# Nanobody variants against a bacterial DUF3791 domain-containing protein

Target, a bacterial DUF3791 domain-containing protein: MRTNQEELEKFYIQSLDSDIINFLAEKQNMDTRLAMDIYYRSLLCKQVHNGENGIQYLDYKYLVEDLLENEEELFM

Starting nanobody, numbered sequentially along the chain: DVQLVESGGGLVQPGGSLRLSCAASGFTFSSYDMGWFRQAPGKEREFIGAIRSKSGSPYYAVSEKGRFTISRDNSKNTLYLQMNSLRPEDTAVYYCAAQEGGHLGVRPESYDYWGQGTLVTVSS

In silico complex, binder last:
């Protein structure tokens, strides 16, 4: 049953992905499919899924602000 | 020659307030994300929050309940931590830290430079 905690973490990350995508779409007034494409191509998504620097435990709104500030090229 | 110097720590009664300062030198302050950590006796260093260099926007640990406010003054090369409604469990050494490059960082390993810390004691 050691995988039970791993399954909970996967569910947490999937929920976090959804929150990021939905908030990004809302904040930028863009289609959700476009926001999803941008996020999955981002460095932020890789960092969240790899657990880099523990950022997966920050509120999703801070993560979206980071994406907008640091990866402006994804929106051009 | 990077130097971070915290000040403003001391003894305060429960419910009180303190404002900590971190004076920075030896690097381009406006280019660095700045963070606050604390370490209570017998515990690991704990992330409180940080403030982005580019936007000036703070972000906080999920466990933070909104009693602390981070700000910076780039003209004075100074980082601030306003602590309100202090409780005995806030007793710790408070550290400021700096990281170059504008990426989110909540772990001590993300930060390149550290201050020596300032002790905050919350006690009757």
């Amino acid at each position: 049953m050691r995988t039970n905690q791993e399954e909970l973490e996967k569910f947490y990350i999937q929920s976090l992905d959804s929150d990021i995508i939905n908030f990004l779409a809302e904040k930028q007034n863009m289609d959700t499919r476009l926001a999803m494409d941008i996020y999955y191509r981002s460095l932020l998504c890789k960092q969240v899924h790899n657990g880099e620097n523990g950022i997966q435990y920050l509120d999703y709104k801070y993560l979206v602000e980071d994406l907008l500030e640091n990866e402006e090229e994804l929106f051009m | 020659d990077v130097q971070l110097v915290e000040s403003g720590g001391g003894l305060v009664q429960p419910g009180g307030s303190l404002r900590l300062s971190c004076a920075a030198s030896g690097f381009t302050f406006s280019s660095y994300d700045m963070g606050w950590f604390r370490q209570a006796p017998g515990k690991e260093r704990e992330f409180i929050g940080a403030i982005r260099s580019k936007s000036g926007s703070p972000y906080y640990a999920v466990s933070e309940k909104g009693r602390f406010t981070i700000s910076r003054d780039n003209s004075k090369n100074t980082l601030y931590l306003q602590m309100n409604s202090l409780r005995p469990e806030d007793t710790a050494v408070y550290y400021c830290a700096a990281q170059e490059g504008g990426h989110l960082g909540v772990r001590p390993e993300s930060y390149d430079y550290w201050g020596q810390g300032t002790l905050v004691t919350v006690s009757s």

All structures and binding outcomes here are computed, not measured.

## The interface around target N53

The first variant is V106→I + S110→A, in the binder's CDR3. V106 shares a backbone hydrogen bond with target N53 and rests against target G54 and L58, while S110 hydrogen-bonds to the same N53. Against the target, this form is predicted to perform better than the starting design. I106 keeps the valine's contacts, and A110 trades the hydrogen bond for simple packing. A snugger nonpolar fit may be the reason, though neither replacement is isolated. Both are carried forward.

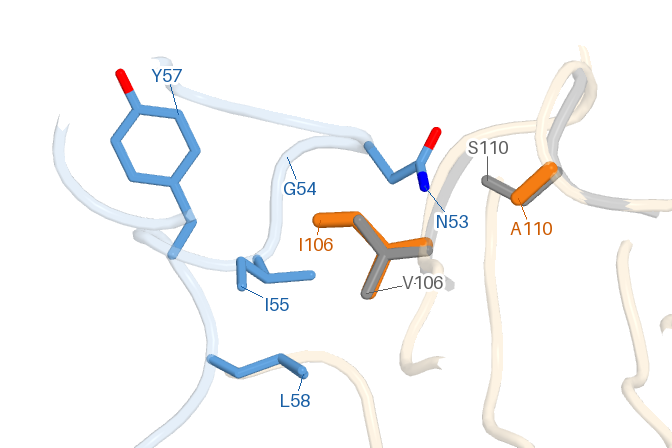
V106→I + S110→A beside target N53, G54 and L58, with old side chains gray, new ones orange and target residues blue. Here and below, any dashes link polar atoms that lie close in one sampled model; the description keeps to bonds found in a majority of the models.

Next is G105→Q + R107→N. Binder G105 grazes target N53 and I55, and R107 lies against target N53 and G54. With this pair, the binder is expected to bind less readily than the best design so far. Q105 gains a hydrogen bond to target N53, but N107 keeps only faint contact. The binder's CDR2 also loses contacts with target Y62 and E69 while gaining a salt bridge to target D66. The losses probably outweigh the gains, and the pair is dropped.

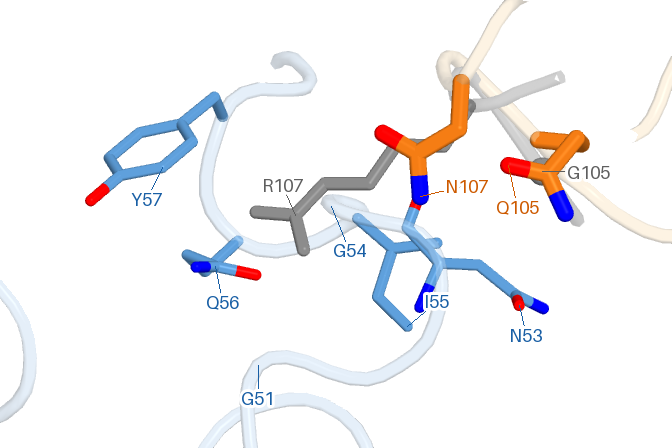
G105→Q + R107→N near target N53, G54 and I55.

R52→Y + I106→L alters two loops. Binder R52 forms a salt bridge with target E65 and a hydrogen bond to the backbone of target Y62, while I106 meets target N53, G54 and L58. Taken together, the replacements appear to strongly disfavor predicted binding. No reliable placement of the binder emerges, so there are no new contacts to read. Losing a positive charge beside an acidic surface is one possible cause. Neither is kept.

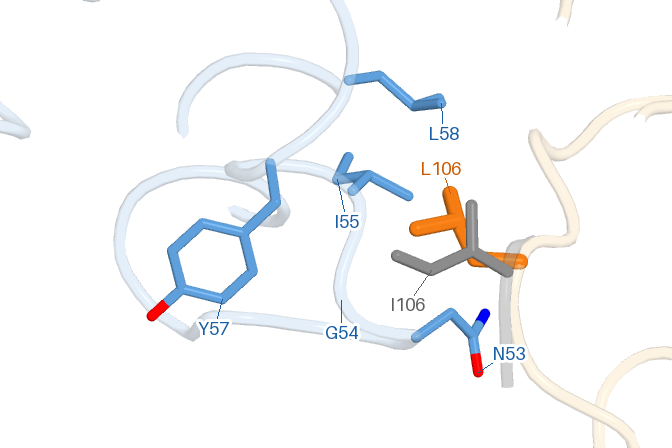
I106→L near target N53, G54 and L58.

## CDR2 along target L58 to E69

Y59→F removes the hydroxyl from a binder tyrosine that leans on target L58 and Y62. This form is predicted to perform far worse than the best design so far. Its bound arrangement is uncertain, and the tyrosine's contacts do not explain why the hydroxyl should matter so much. Y59 stays.

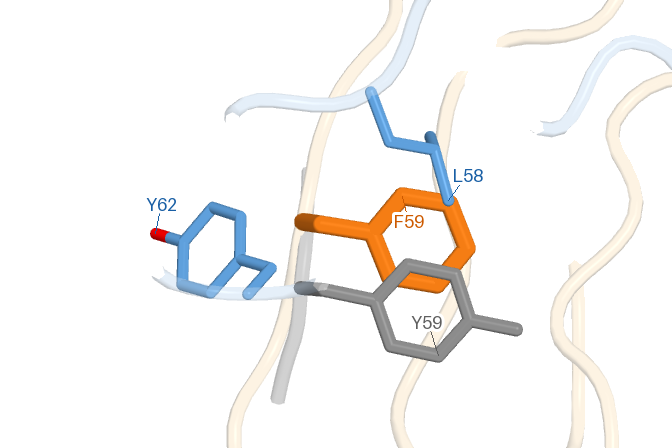
Y59→F beside target L58 and Y62.

In K54→R + S57→G, the binder's lysine touches target E69, and its serine has no lasting partner. The binder is now expected to bind much less readily, and it finds no well-defined position on the target. Arginine preserves the charge, so its different shape or a loop loosened by glycine may be responsible. The pair is discarded.

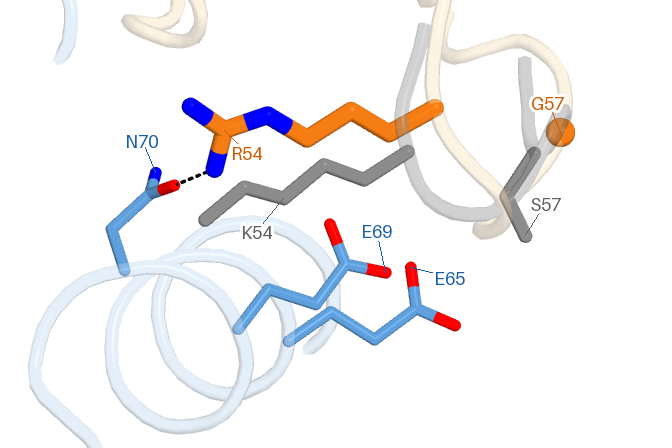
K54→R + S57→G near target E65, E69 and N70.

S57→F + Y59→E replaces that same serine along with the tyrosine covering target L58 and Y62. As a pair, they appear neutral for predicted binding. F57 reaches target K61, Y62 and E65. E59 retains the tyrosine's partners and hydrogen-bonds to the backbone of target D59, but sits near that residue's negative charge. Binder D33 also approaches target D66 and E69. Added packing may offset the repulsion, and the best design so far is unchanged.

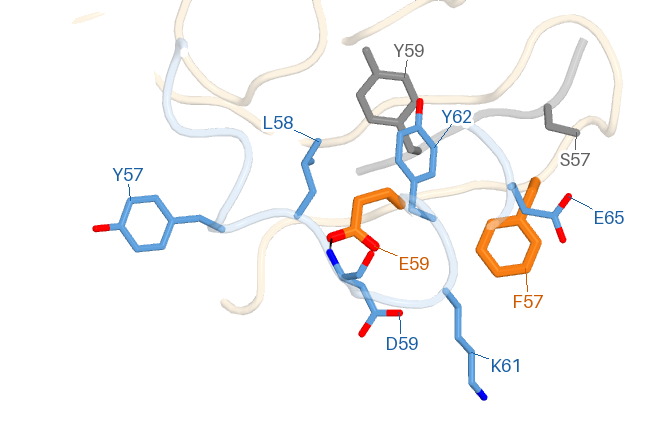
S57→F + Y59→E beside target L58, D59, K61, Y62 and E65.

## The middle of CDR3

H103→R replaces a binder histidine that only brushes target Q47. Against the target, the H103→R form is predicted to outperform the best design so far. R103 forms salt bridges with target D66 and E71 and lies against target N70, while neighboring binder L104 gains contact with target Y62. The longer, positively charged side chain likely reaches acidic groups that histidine cannot. R103 is carried forward.

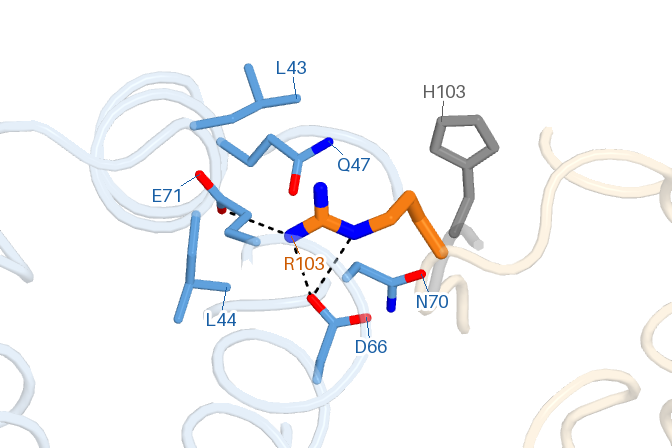
H103→R among target Q47, D66, N70 and E71.

In E100→A + R107→T, binder E100 has no stable target contact, while R107 touches target N53 and G54 and shares a backbone hydrogen bond with the former. With these replacements, the binder is expected to bind more readily. A100 remains out of contact, T107 keeps the interactions with target N53, and binder R52 loses its bond to target Y62. These contacts do not explain the gain, although removing a negative charge may suit this acidic site. Both replacements are kept.

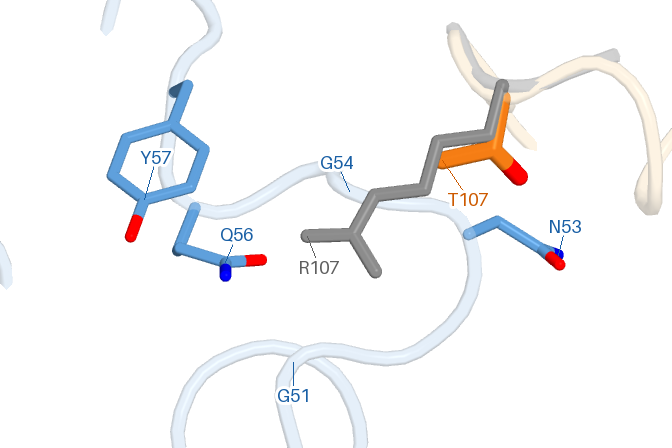
R107→T near target N53 and G54.

L104→K puts a charge where the binder's leucine nestles among target L58, Y62, L63 and D66. Taken on its own, it appears to strongly disfavor predicted binding. The binder shifts, and K104 hydrogen-bonds to target Q47 and forms salt bridges with target D66 and E71, which R103 loses. Lysine seems to sacrifice a hydrophobic anchor merely to take over its neighbor's partners. L104 stays.

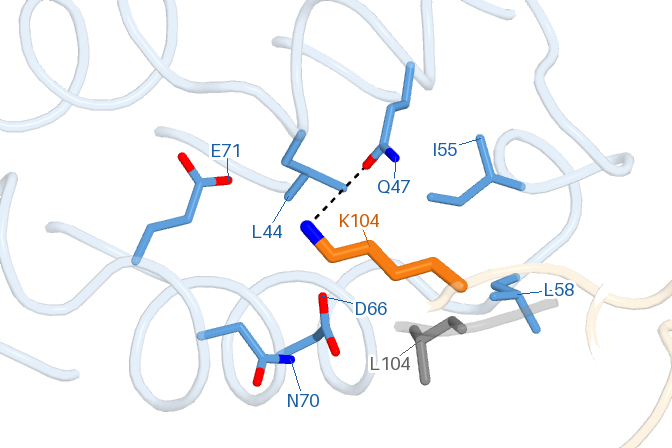
L104→K among target Q47, L58, D66 and E71.

## Across CDR2 and CDR3

S53→W + G101→S changes two binder residues with no persistent target contact. This form is predicted to perform on a par with the best design so far. Neither new side chain engages the target, which probably explains why even tryptophan makes little difference. The pair is not adopted.

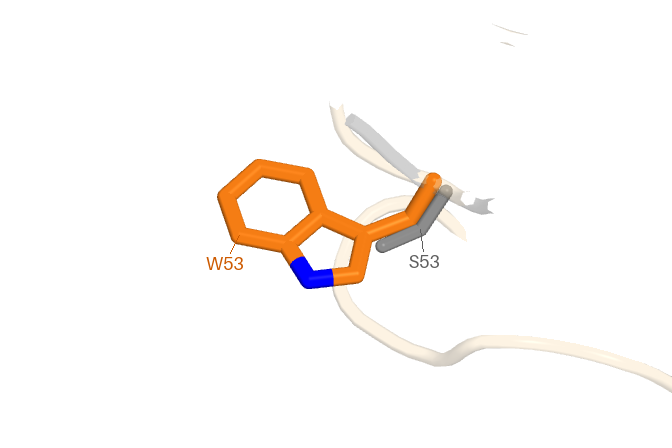
S53→W, with no target residue close enough to draw.

R52→K + R103→Q replaces two binder arginines: R52, now paired with target E69, and R103, paired with target D66 and E71. The resulting binder is expected to bind less readily. K52 preserves its salt bridge, whereas Q103 only skims the target and binder L104 loses target Y62. The missing charge at 103 is the likelier cause, though it is not isolated here. Both arginines remain.

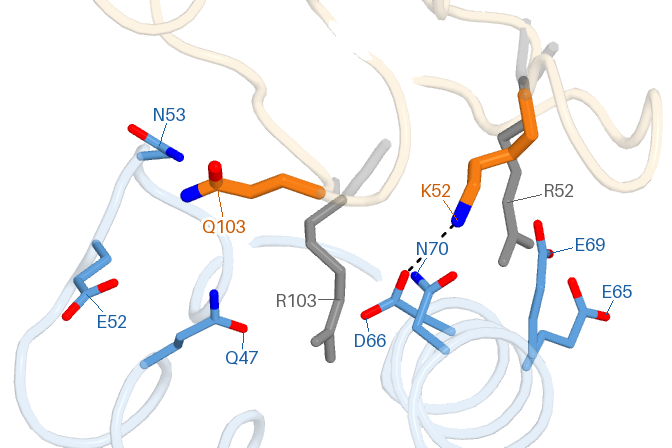
R52→K + R103→Q near target Q47, D66, E69 and N70.

R52→Y + R103→Y swaps the same salt-bridging arginines for aromatic rings. Together, the replacements appear to weigh heavily against predicted binding, and no dependable complex is obtained. Presumably neutral tyrosines cannot supply the charge pairing with target D66, E69 and E71. The variant is set aside.

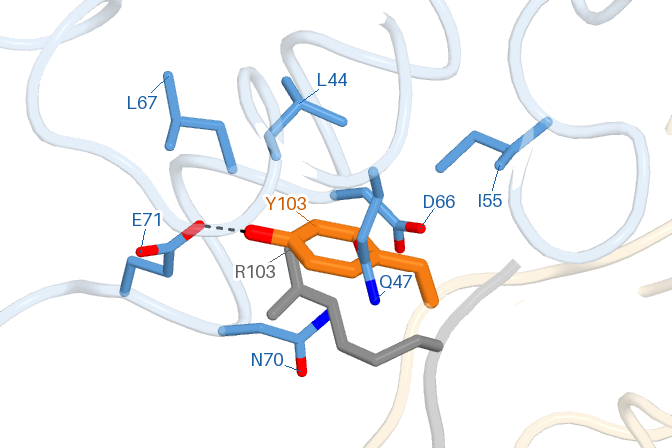
R103→Y among target Q47, D66, N70 and E71.

R52→N + I106→H changes the binder's partner for target E69 and the isoleucine lying over target G54 and L58. This form is predicted to perform far worse than the best design so far, and its placement is unresolved. A lost salt bridge, a polar ring at a nonpolar contact, or both could account for this. Neither replacement is retained.

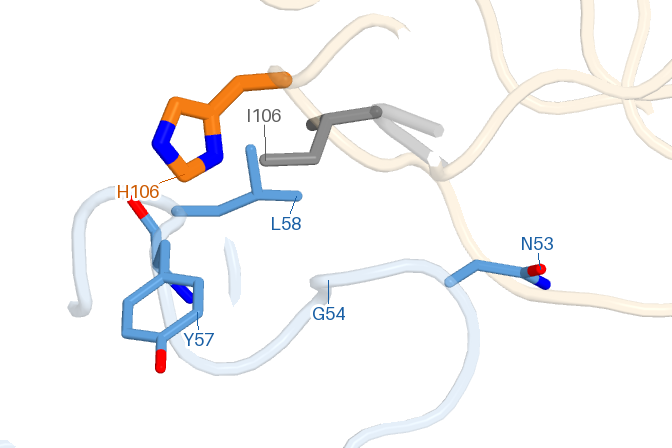
I106→H beside target N53, G54 and L58.

In S55→R + R103→H, binder S55 lightly touches target E69, and R103 bridges target D66 and E71. With this pair, the binder is expected to bind less readily. R55 settles against target E69, but H103 returns to glancing contact with target Q47, and binder L104 again loses target Y62. An arginine at 55 apparently cannot make up for the one at 103, and the pair is dropped.

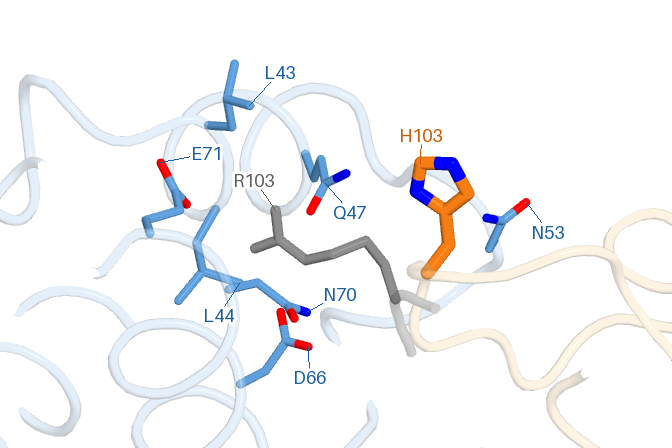
R103→H among target Q47, D66, N70 and E71.

## CDR1 and the base of CDR3

D33→N neutralizes a binder CDR1 residue with no regular target partner. Taken on its own, it appears neutral for predicted binding. N33 makes no lasting contact either, suggesting that removing a negative charge does not help at every position. D33 stays.

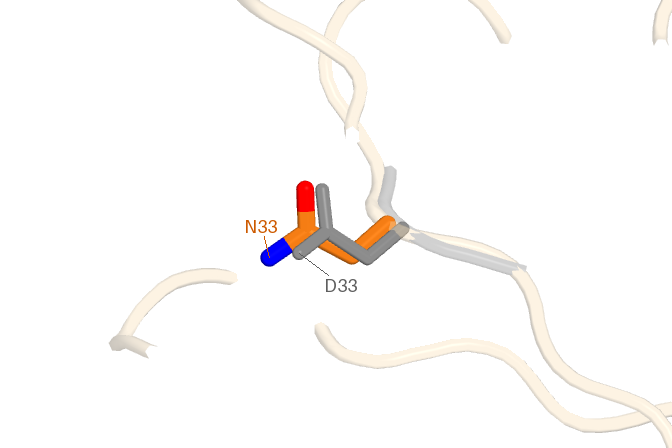
D33→N, with no target residue near enough to show.

Q99→G removes a side chain at the base of the binder's CDR3 that has no sustained target contact. This form is predicted to perform far worse than the best design so far. G99 also stays out of contact, and binder R52 regains its bond to the backbone of target Y62, so the contacts do not explain the drop. Glutamine may support the loop's shape, which glycine would loosen. Q99 is retained.

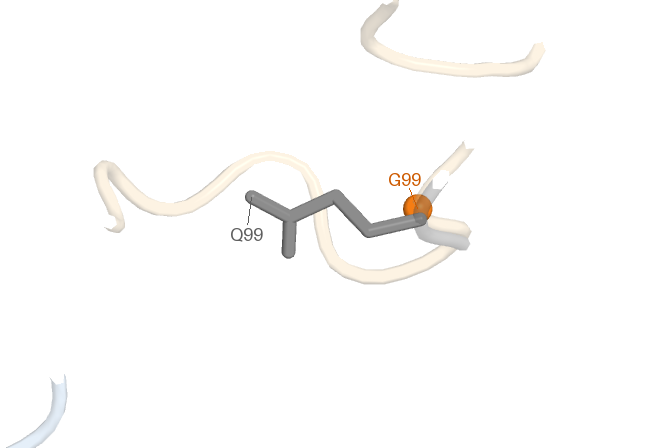
Q99→G, with no target residue close enough to appear.

## The whole interface

The best design overall carries E100→A + H103→R + V106→I + R107→T + S110→A. It is predicted to bind far better than the starting design, with moderate confidence in the modelled interface.

Final sequence: DVQLVESGGGLVQPGGSLRLSCAASGFTFSSYDMGWFRQAPGKEREFIGAIRSKSGSPYYAVSEKGRFTISRDNSKNTLYLQMNSLRPEDTAVYYCAAQAGGRLGITPEAYDYWGQGTLVTVSS

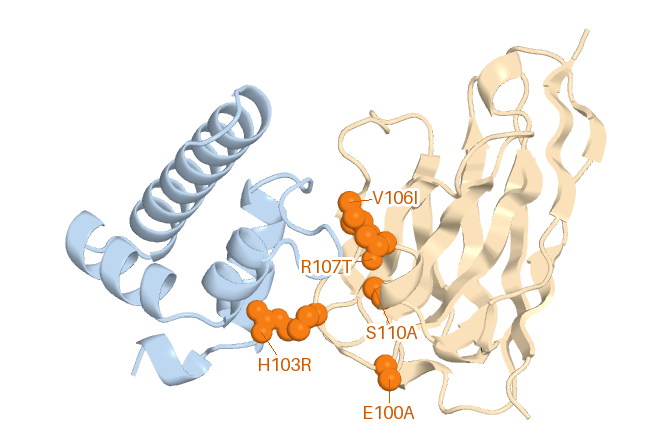
The final complex, with the target pale blue, the binder pale orange and side chains that differ from the start as orange spheres.

The predictions favor a binder that places positive charges at the target's acidic residues and hydrophobic groups on the adjacent patch. The clearest evidence is for arginine at binder position 103, reaching target D66 and E71, and leucine at 104, against target L58, Y62 and L63. Binder Y59, framework V62 and I106 add packing around target L58, while R52 and K54 meet target E69. At target N53, the favored arrangement uses backbone hydrogen bonds from binder I106 and T107, with a small A110 alongside.

The predictions argue against lysine at binder position 104, phenylalanine at 59 and glycine at 99, even though that last position has no steady target contact. Variants that remove the positive charge at 52 or 103 also fare worse, although each carries a second replacement. Extra hydrogen bonds or salt bridges appear to be a poor trade when they displace existing contacts.